Engineer: The target is a putative bacterial pterin-4-alpha-carbinolamine dehydratase: MSDLAQRECVPCKGGVPPLKGEKLEELARQLPDWEVVDEHHLRRKFRFGNFREALDFVNRVGELAEEQNHHPDICFGWGRVEITVFTHKIDGLTESDFIFAAKVDNL

The starting binder is this antibody Fv: VH: EVTLKESGPALVKPTQTLTLTCTFSGFSFNKAGESVGWIRQPPGKALEWLANIWYDDAKHYNPSLKNRLTISKDTSKNQVVLTMTNMDPVDTATYYCARDDGTGRTVWGQGTMVTVSS VL: DIQMTQSPSSLSASVGDRVTITCLASEDIDDDLAWYQQKPGKAPKLLIYAASRLESGVPSRFSGSGSGTDYTLTISSLQPEDFATYYCQQYYSHLLTFGGGTKVEIK

Predicted starting complex, target first:
């Protein structure tokens, strides 16, 4: 079991190159349900039985984002949620993006 | 590892009520997005979805069969139960249960054949 | 209710042939489409989910493509063990529907 979900997101200092190549692939293998798009962001769709459950999930993700000080883009509707996460400061992926995604998988 | 197994009668008489039980292991049916559904297949015919139940007890039914179907779960027993009323010989089929992890990835049971005849 | 139109209903092909099977949805299903293989007397087996993602343990000769309403399953080089019936299934709606199936026979 990966311990990504047990780690904490850390602020990006800037000037750090985005994750790419083998390092990105190692982390992505730990999150098989997340799509890595253009080596730039993580994306995952979640399905629910109704709108109330989708809304409740969005609120839980929001609380996690505030707790970790790491904020995704969230789009949702009746019975579905789509979460997109990357580090805006470097316009790409950091380890914190993967940590956040792992925590979302545990909600 | 996720597994599911269907159980119930192999033979049902017309007009009787069919009760099928899906017993599962390898998941607790408590994660957001999880669902368990029932699908049937008459001999030599296509797959037909019957019903789904979600981890939060939301339920959806095939509209053409809605008034004959009831789905429920008992997570303390790792079971999902389907009840189908007023069985008819055309309902003769193999019945499957399947779990969706919330992403469209499914694991199926091996199926149980139900014959409806006098 | 989303209708899934699968074609052809049957085909015969030789070992090594490239085989394509199409599935048309009556409305946009946003890549929420699965492909199943079913051999006689067996339960359906998931091959592809999310239109193009290969399930674990499925040979790489299987691939899925398409978007919107038009989806395709491709077998790049047909093998003897690929004799089976194939089904598409949309899970965009909470009212799930399957295609009518495509029986693939090996010459």
């Amino acid at each position: 079991m990966s311990d990504l979900a047990q780690r904490e997101c850390v602020p990006c200092k800037g000037g750090v190159p985005p994750l790419k190549g083998e390092k990105l692939e190692e982390l992505a293998r730990q999150l098989p349900d997340w799509e890595v798009v253009d080596e730039h962001h993580l994306r995952r769709k979640f399905r629910f039985g109704n709108f109330r459950e989708a809304l409740d999930f969005v609120n839980r993700v929001g609380e996690l984002a505030e707790e970790q000080n790491h904020h995704p883009d969230i789009c949702f509707g009746w019975g579905r949620v789509e979460i997109t996460v990357f580090t805006h400061k470097i316009d790409g992926l950091t380890e914190s993006d993967f940590i956040f995604a792992a925590k979302v998988d545990n909600l | 590892e996720v597994t599911l197994k269907e159980s119930g009668p192999a033979l049902v008489k017309p007009t009787q009520t069919l009760t099928l039980t899906c017993t599962f292991s390898g998941f607790s049916f408590n994660k957001a997005g999880e669902s368990v559904g029932w699908i049937r297949q008459p001999p030599g015919k296509a797959l037909e979805w019957l019903a789904n139940i979600w981890y939060d007890d939301a339920k959806h039914y095939n509209p053409s069969l809605k008034n004959r179907l009831t789905i429920s779960k008992d997570t303390s027993k790792n079971q999902v139960v389907l009840t189908m009323t007023n069985m008819d010989p055309v309902d003769t089929a193999t019945y499957y249960c399947a779990r969706d992890d919330g992403t469209g990835r499914t694991v199926w049971g091996q199926g149980t054949m139900v014959t409806v005849s006098s | 209710d989303i209708q899934m139109t699968q074609s052809p209903s049957s085909l015969s092909a030789s070992v090594g042939d490239r085989v394509t099977i199409t599935c048309l949805a009556s409305e946009d299903i946003d890549d929420d489409l699965a492909w199943y293989q079913q051999k006689p007397g067996k339960a359906p087996k998931l091959l592809i989910y999310a239109a193009s993602r290969l399930e674990s343990g499925v040979p790489s000769r299987f691939s899925g493509s398409g978007s919107g309403t038009d989806y395709t399953l491709t077998i790049s080089s047909l093998q003897p063990e690929d004799f089976a019936t194939y089904y598409c299934q949309q899970y965009y709606s909470h009212l799930l529907t399957f295609g009518g199936g495509t029986k693939v026979e090996i010459k």

Where do they meet?

Analyst: The site centres on the target's K45 to G49, with D33, E35, E53, F57, W78 and R80 around it. Every structure and outcome here comes from computation, with no measured affinity behind it. Numbering runs sequentially along each chain. Binder residues carry VH or VL, and the rest belong to the target. Each candidate is built on the reference, the best design so far, and compared with it.

Engineer: What does VL Y91Q do to the starting design?

Analyst: This CDR-L3 tyrosine lies against R47 and hydrogen-bonds to it through its own backbone. Glutamine is predicted to be harmful. The candidate has no reliable pose, so I can only infer that the ring provides a useful surface for the arginine.

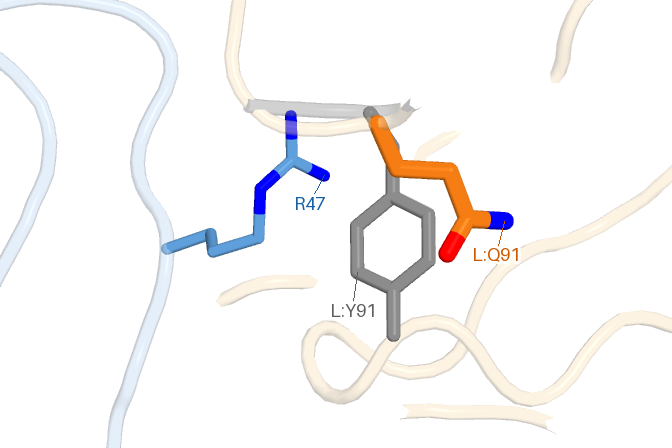
VL Y91Q is overlaid on the reference pose near R47, with the old side chain gray, the new one orange and the target's residues blue. Here and below, any dashes link polar atoms that lie close in one sampled model; the discussion ignores those that don't recur across predictions.

Engineer: What about VL R53M?

Analyst: The arginine, in CDR-L2, rests against E35. This substitution is predicted to be severely harmful. No dependable pose emerges. Methionine removes a positive charge near acidic residues, but the contacts do not establish that as the cause.

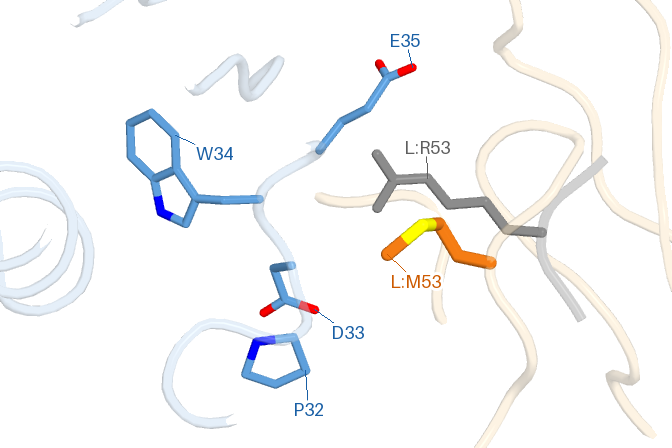
VL R53M is shown with the target's P32 to E35.

Engineer: And VH A58H?

Analyst: The CDR-H2 alanine touches G49. Histidine is predicted to be harmful here. Its placement is uncertain, though a ring may be too bulky for a spot so close to the target's loop.

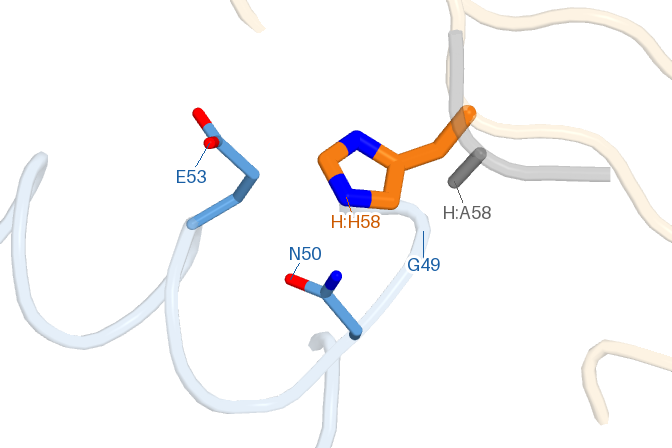
VH A58H appears beside G49, N50 and E53.

Engineer: How does VL D30E fare?

Analyst: This CDR-L1 aspartate holds K45 with a salt bridge and a hydrogen bond from its backbone. Lengthening it is predicted to be harmful. The complex cannot be placed with confidence. Since the charge is unchanged, glutamate's geometry is the likelier problem.

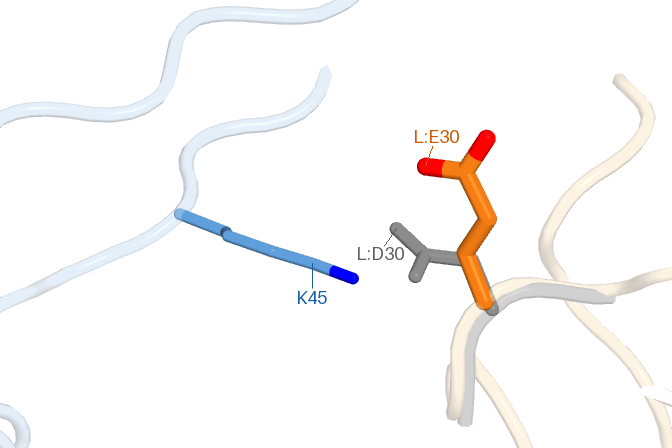
VL D30E is drawn with K45.

Engineer: What happens with VL Y91K?

Analyst: The reference still has tyrosine against R47, with its backbone hydrogen bond. Lysine is predicted to be very harmful. There is no trustworthy pose to inspect. Like glutamine it lacks the ring, and a positive charge beside arginine plausibly adds repulsion.

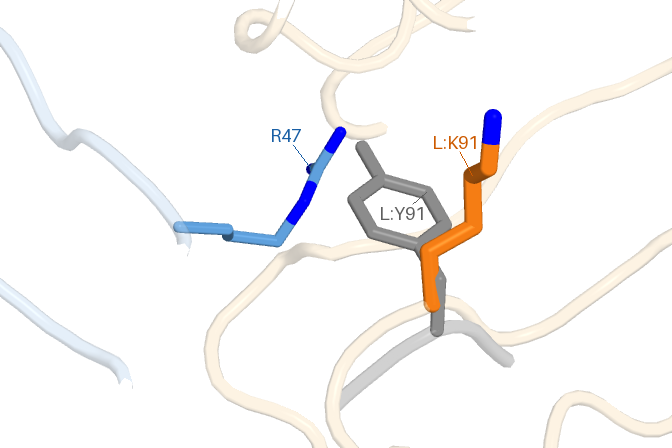
VL Y91K is shown next to R47.

Engineer: And VH D56Q?

Analyst: This CDR-H2 aspartate presses against E53, bringing negative charges together. Glutamine is predicted to be helpful, and the candidate becomes the reference. It still touches E53, bonds to it through its backbone, and hydrogen-bonds to the target's D56. Relief of repulsion and the new bonds probably outweigh losing the VH Y55 hydrogen bond to E53 and the VH R105 salt bridge to D33.

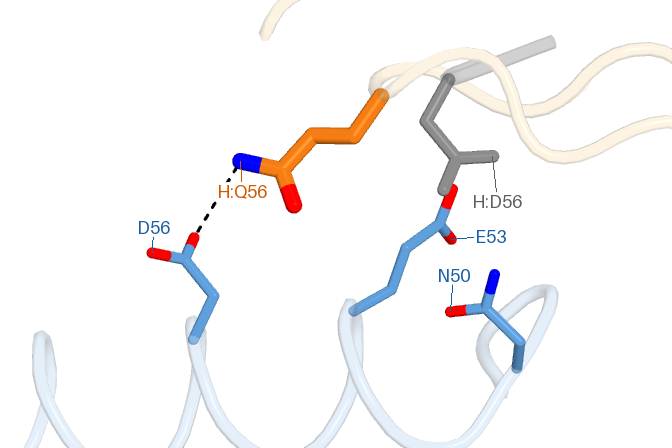
VH D56Q appears with the target's N50, E53 and D56.

Engineer: Next door, what does VH Y55P do?

Analyst: The tyrosine now leans on F48 and E53. Proline is predicted to be harmful. It makes no lasting target contact, and VH W54 stops touching R47. Losing the aromatic surface may matter, as may proline's restriction of the loop backbone.

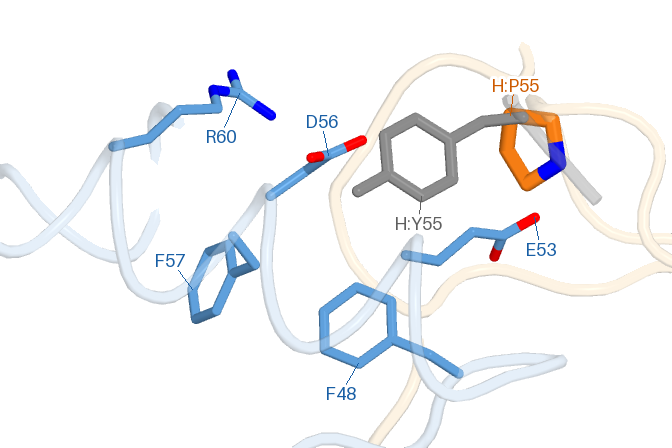
VH Y55P is drawn among the target's F48, E53, D56, F57 and R60.

Engineer: How about VH T103K?

Analyst: This CDR-H3 threonine only grazes D33 and R44. The substitution is predicted to be harmless but brings no gain, so the reference stands. Lysine reaches both residues, forming a salt bridge with D33 while placing its charge near R44. Attraction and repulsion may roughly cancel.

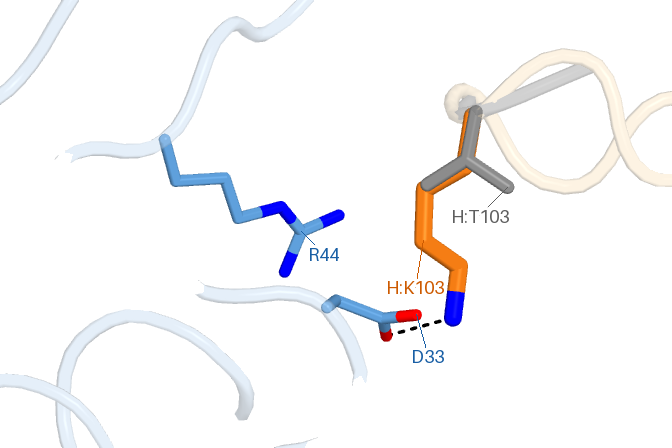
VH T103K is shown with D33 and R44.

Engineer: What comes of VH H60A?

Analyst: The CDR-H2 histidine hydrogen-bonds to the G49 backbone. Trimming it is predicted to be harmless, and the reference is unchanged. Alanine has no stable target contact, VH W54 leaves R47, and VL H94 loses its bond to the F48 backbone. These contacts appear dispensable in this setting.

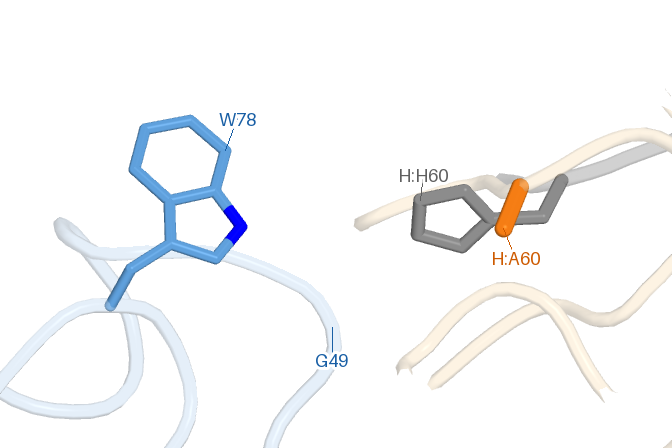
VH H60A appears near G49 and W78.

Engineer: And VH W54F?

Analyst: This CDR-H2 tryptophan covers R47, F48 and G49. Phenylalanine is predicted to be neutral and is not carried forward. It keeps the contacts with F48 and G49, suggesting that a smaller aromatic ring supplies most of the useful packing.

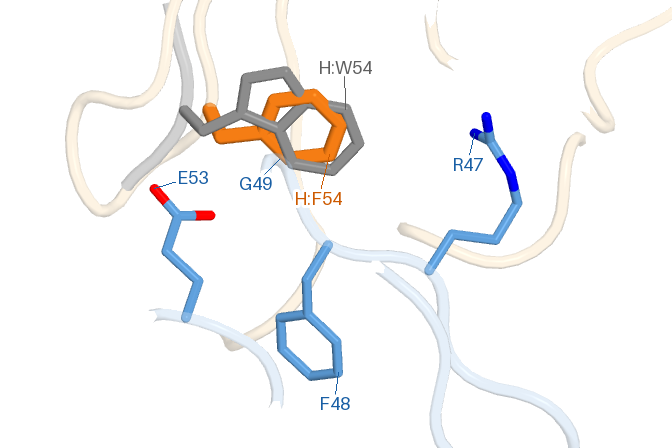
VH W54F is drawn with R47, F48, G49 and E53.

Engineer: What does VL R53G do?

Analyst: In the current reference, the arginine just brushes P32 and D33. Glycine is predicted to be harmless, without displacing the reference. It makes no persistent contact, but VH R105 regains its salt bridge to D33 and the VL S93 backbone bonds to R47, which may compensate. Arginine seems unnecessary here, and the methionine result, from an earlier reference, remains unexplained.

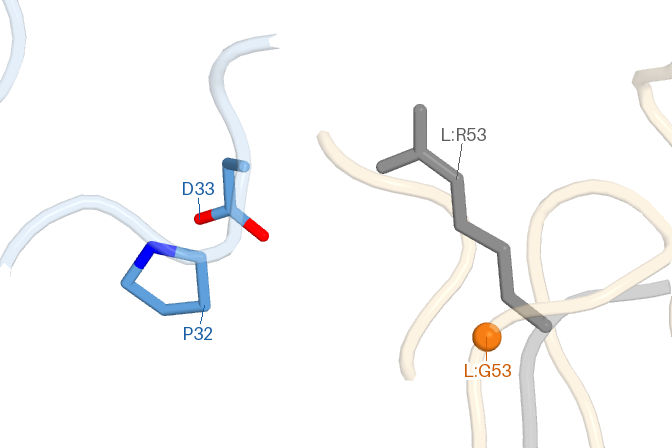
VL R53G is shown beside P32 and D33.

Engineer: How does VL H94L compare?

Analyst: This CDR-L3 histidine bonds to the F48 backbone and sits against G49 and W78. Leucine is predicted to be harmful. It retains only the G49 contact, although VH R105 again pairs with D33 and VL S93 with R47. Because the F48 bond disappears without penalty in VH H60A, the lost fit against W78 may matter more.

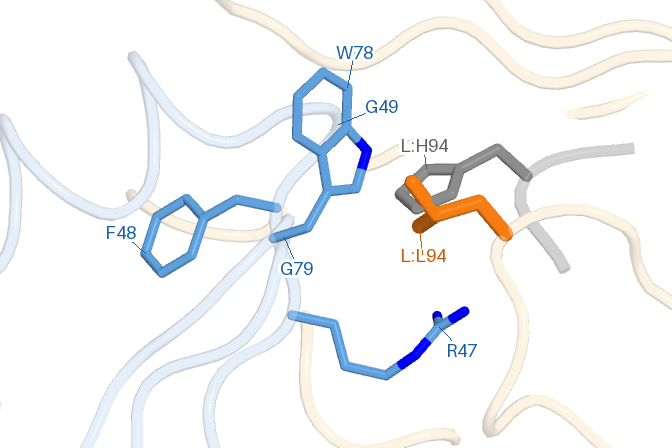
VL H94L appears with R47 to G49, W78 and G79.

Engineer: What about VH T103S?

Analyst: Threonine still makes only glancing contact with D33 and R44. Serine is predicted to be helpful and joins VH D56Q in the reference. It settles against D33 and hydrogen-bonds to R44 and the K45 backbone. Nearby, the VH D101 backbone bonds to R44 and VH G102 pairs backbone to backbone with R47, while VH Y55 gains a bond to R60. Dropping the methyl group while keeping the hydroxyl probably lets CDR-H3 sit closer.

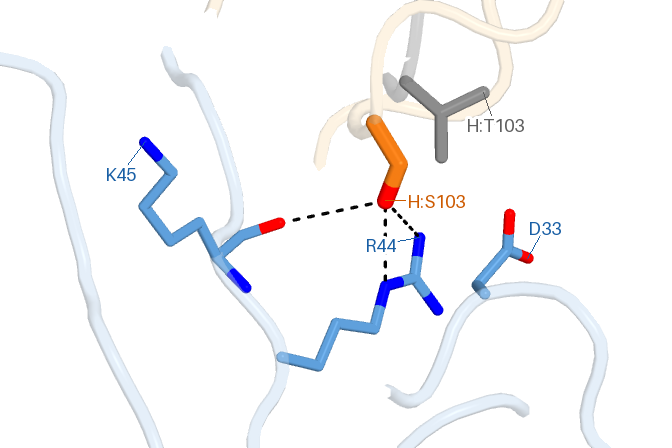
VH T103S is drawn with D33, R44 and K45.

Engineer: And VH D101N?

Analyst: This CDR-H3 aspartate has that backbone bond to R44, and its charge lies near the similarly negative D33. The substitution is predicted to be helpful, so the reference takes it on too. Asparagine preserves the R44 bond and hydrogen-bonds to D33. An amide of nearly the same size likely turns repulsion into attraction without disturbing the loop.

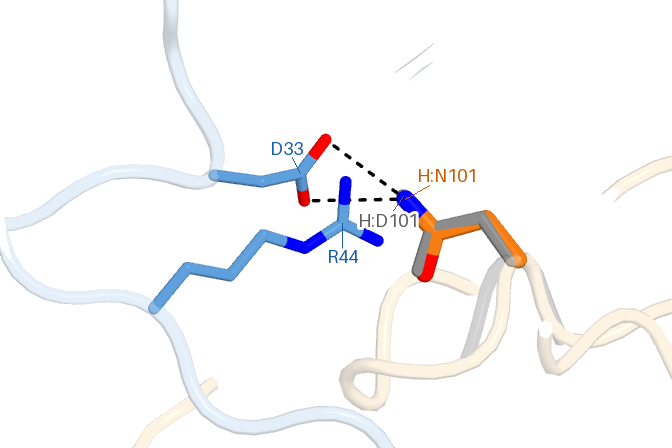
VH D101N is shown near D33 and R44.

Engineer: What happens with VH G102I?

Analyst: The glycine's backbone bonds to that of R47. Isoleucine is predicted to be severely harmful. It keeps that bond and touches F46 and F48, and VH W54 gains packing against R47. However, VH K31 loses N106, and VH A32 loses F57 and its backbone bond with L107. The added bulk seems to push CDR-H1 off the target.

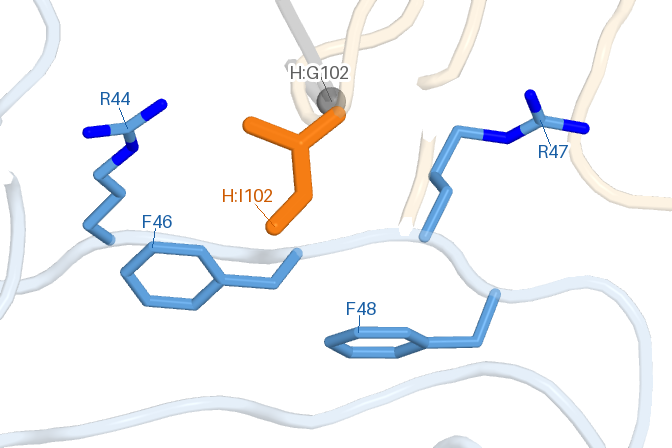
VH G102I appears among R44, F46, R47 and F48.

Engineer: How about VL D30Y?

Analyst: The aspartate still has its salt bridge and backbone bond to K45. Tyrosine is predicted to be harmless, leaving the reference as it is. Only the backbone bond remains, so the salt bridge looks optional. Why tyrosine is tolerated here when glutamate is not in the starting design is unclear from the contacts.

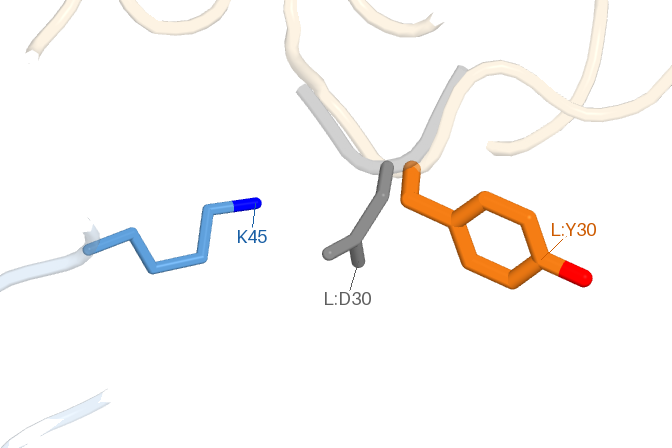
VL D30Y is drawn beside K45.

Engineer: What does VH A32K do?

Analyst: This CDR-H1 alanine nestles against F48 and F57 and pairs with the L107 backbone. Lysine is predicted to be harmful. It touches F46, F48, F57 and D105 and bonds to the D105 backbone, but gives up L107 and approaches the positive R44. The VH Q56 backbone gains a bond to E53, while VH K31 loses N106, VH W54 its bond to the R47 backbone, and VH Y55 its bond to R60. A long, charged chain probably suits this aromatic patch poorly.

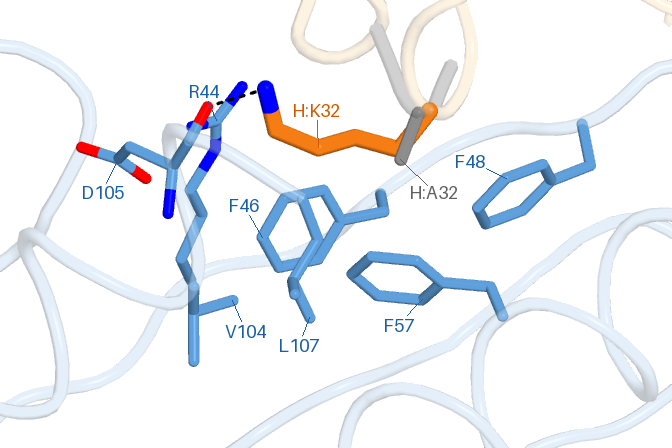
VH A32K is shown with R44, F46, F48, F57, D105 and L107.

Engineer: And VH H60Y?

Analyst: The histidine now touches G49 and W78 as well as bonding to the G49 backbone. Tyrosine is predicted to be neutral, so histidine stays. The new ring keeps the packing and bond at G49 but leaves W78. VH W54 trades its R47 bond for packing there, VH Y55 trades its R60 bond for contact with F48 and E53, and VH A58 loses a backbone bond to E53. The exchanges apparently balance.

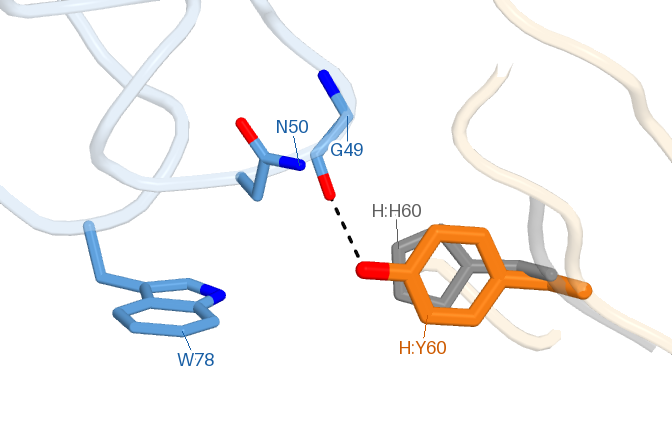
VH H60Y appears with G49, N50 and W78.

Engineer: Which design comes out best overall?

Analyst: The one carrying VH D56Q/D101N/T103S, with VL unchanged. It ranks far above the start, and its predicted interface is confident. Its sequence is: VH: EVTLKESGPALVKPTQTLTLTCTFSGFSFNKAGESVGWIRQPPGKALEWLANIWYQDAKHYNPSLKNRLTISKDTSKNQVVLTMTNMDPVDTATYYCARDNGSGRTVWGQGTMVTVSS VL: DIQMTQSPSSLSASVGDRVTITCLASEDIDDDLAWYQQKPGKAPKLLIYAASRLESGVPSRFSGSGSGTDYTLTISSLQPEDFATYYCQQYYSHLLTFGGGTKVEIK

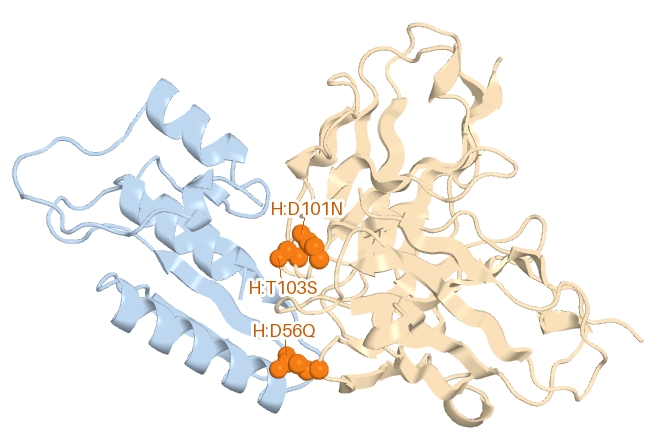
The whole complex shows the target in pale blue and the binder in pale orange, with VH D56Q/D101N/T103S as orange spheres.

Engineer: What does this target want from a binder?

Analyst: The predictions favor close hydrogen bonding along R44 to G49, much of it through backbone. That calls for small residues in CDR-H3, namely glycine at VH 102 and serine at VH 103. They also favor neutral amides over acids at VH 56 and VH 101, which face E53 and D33.

Around that core, they favor alanine at VH 32 and VH 58, and rings at VL Y91 against R47, VL H94 against W78, and VH Y55 near R60. VH 54 accepts tryptophan or phenylalanine. VL D32 forms salt bridges with K45 and R80, though no candidate tests their worth. VH 60 is permissive, whereas VL 30 and VL 53 give mixed results, with glutamate and methionine, respectively, disfavored in the starting design.

The predictions argue against unbalanced like charges across the interface, proline at VH 55, and bulk where the loops run close to the target, since a larger side chain can gain contacts of its own while costing its neighbours theirs.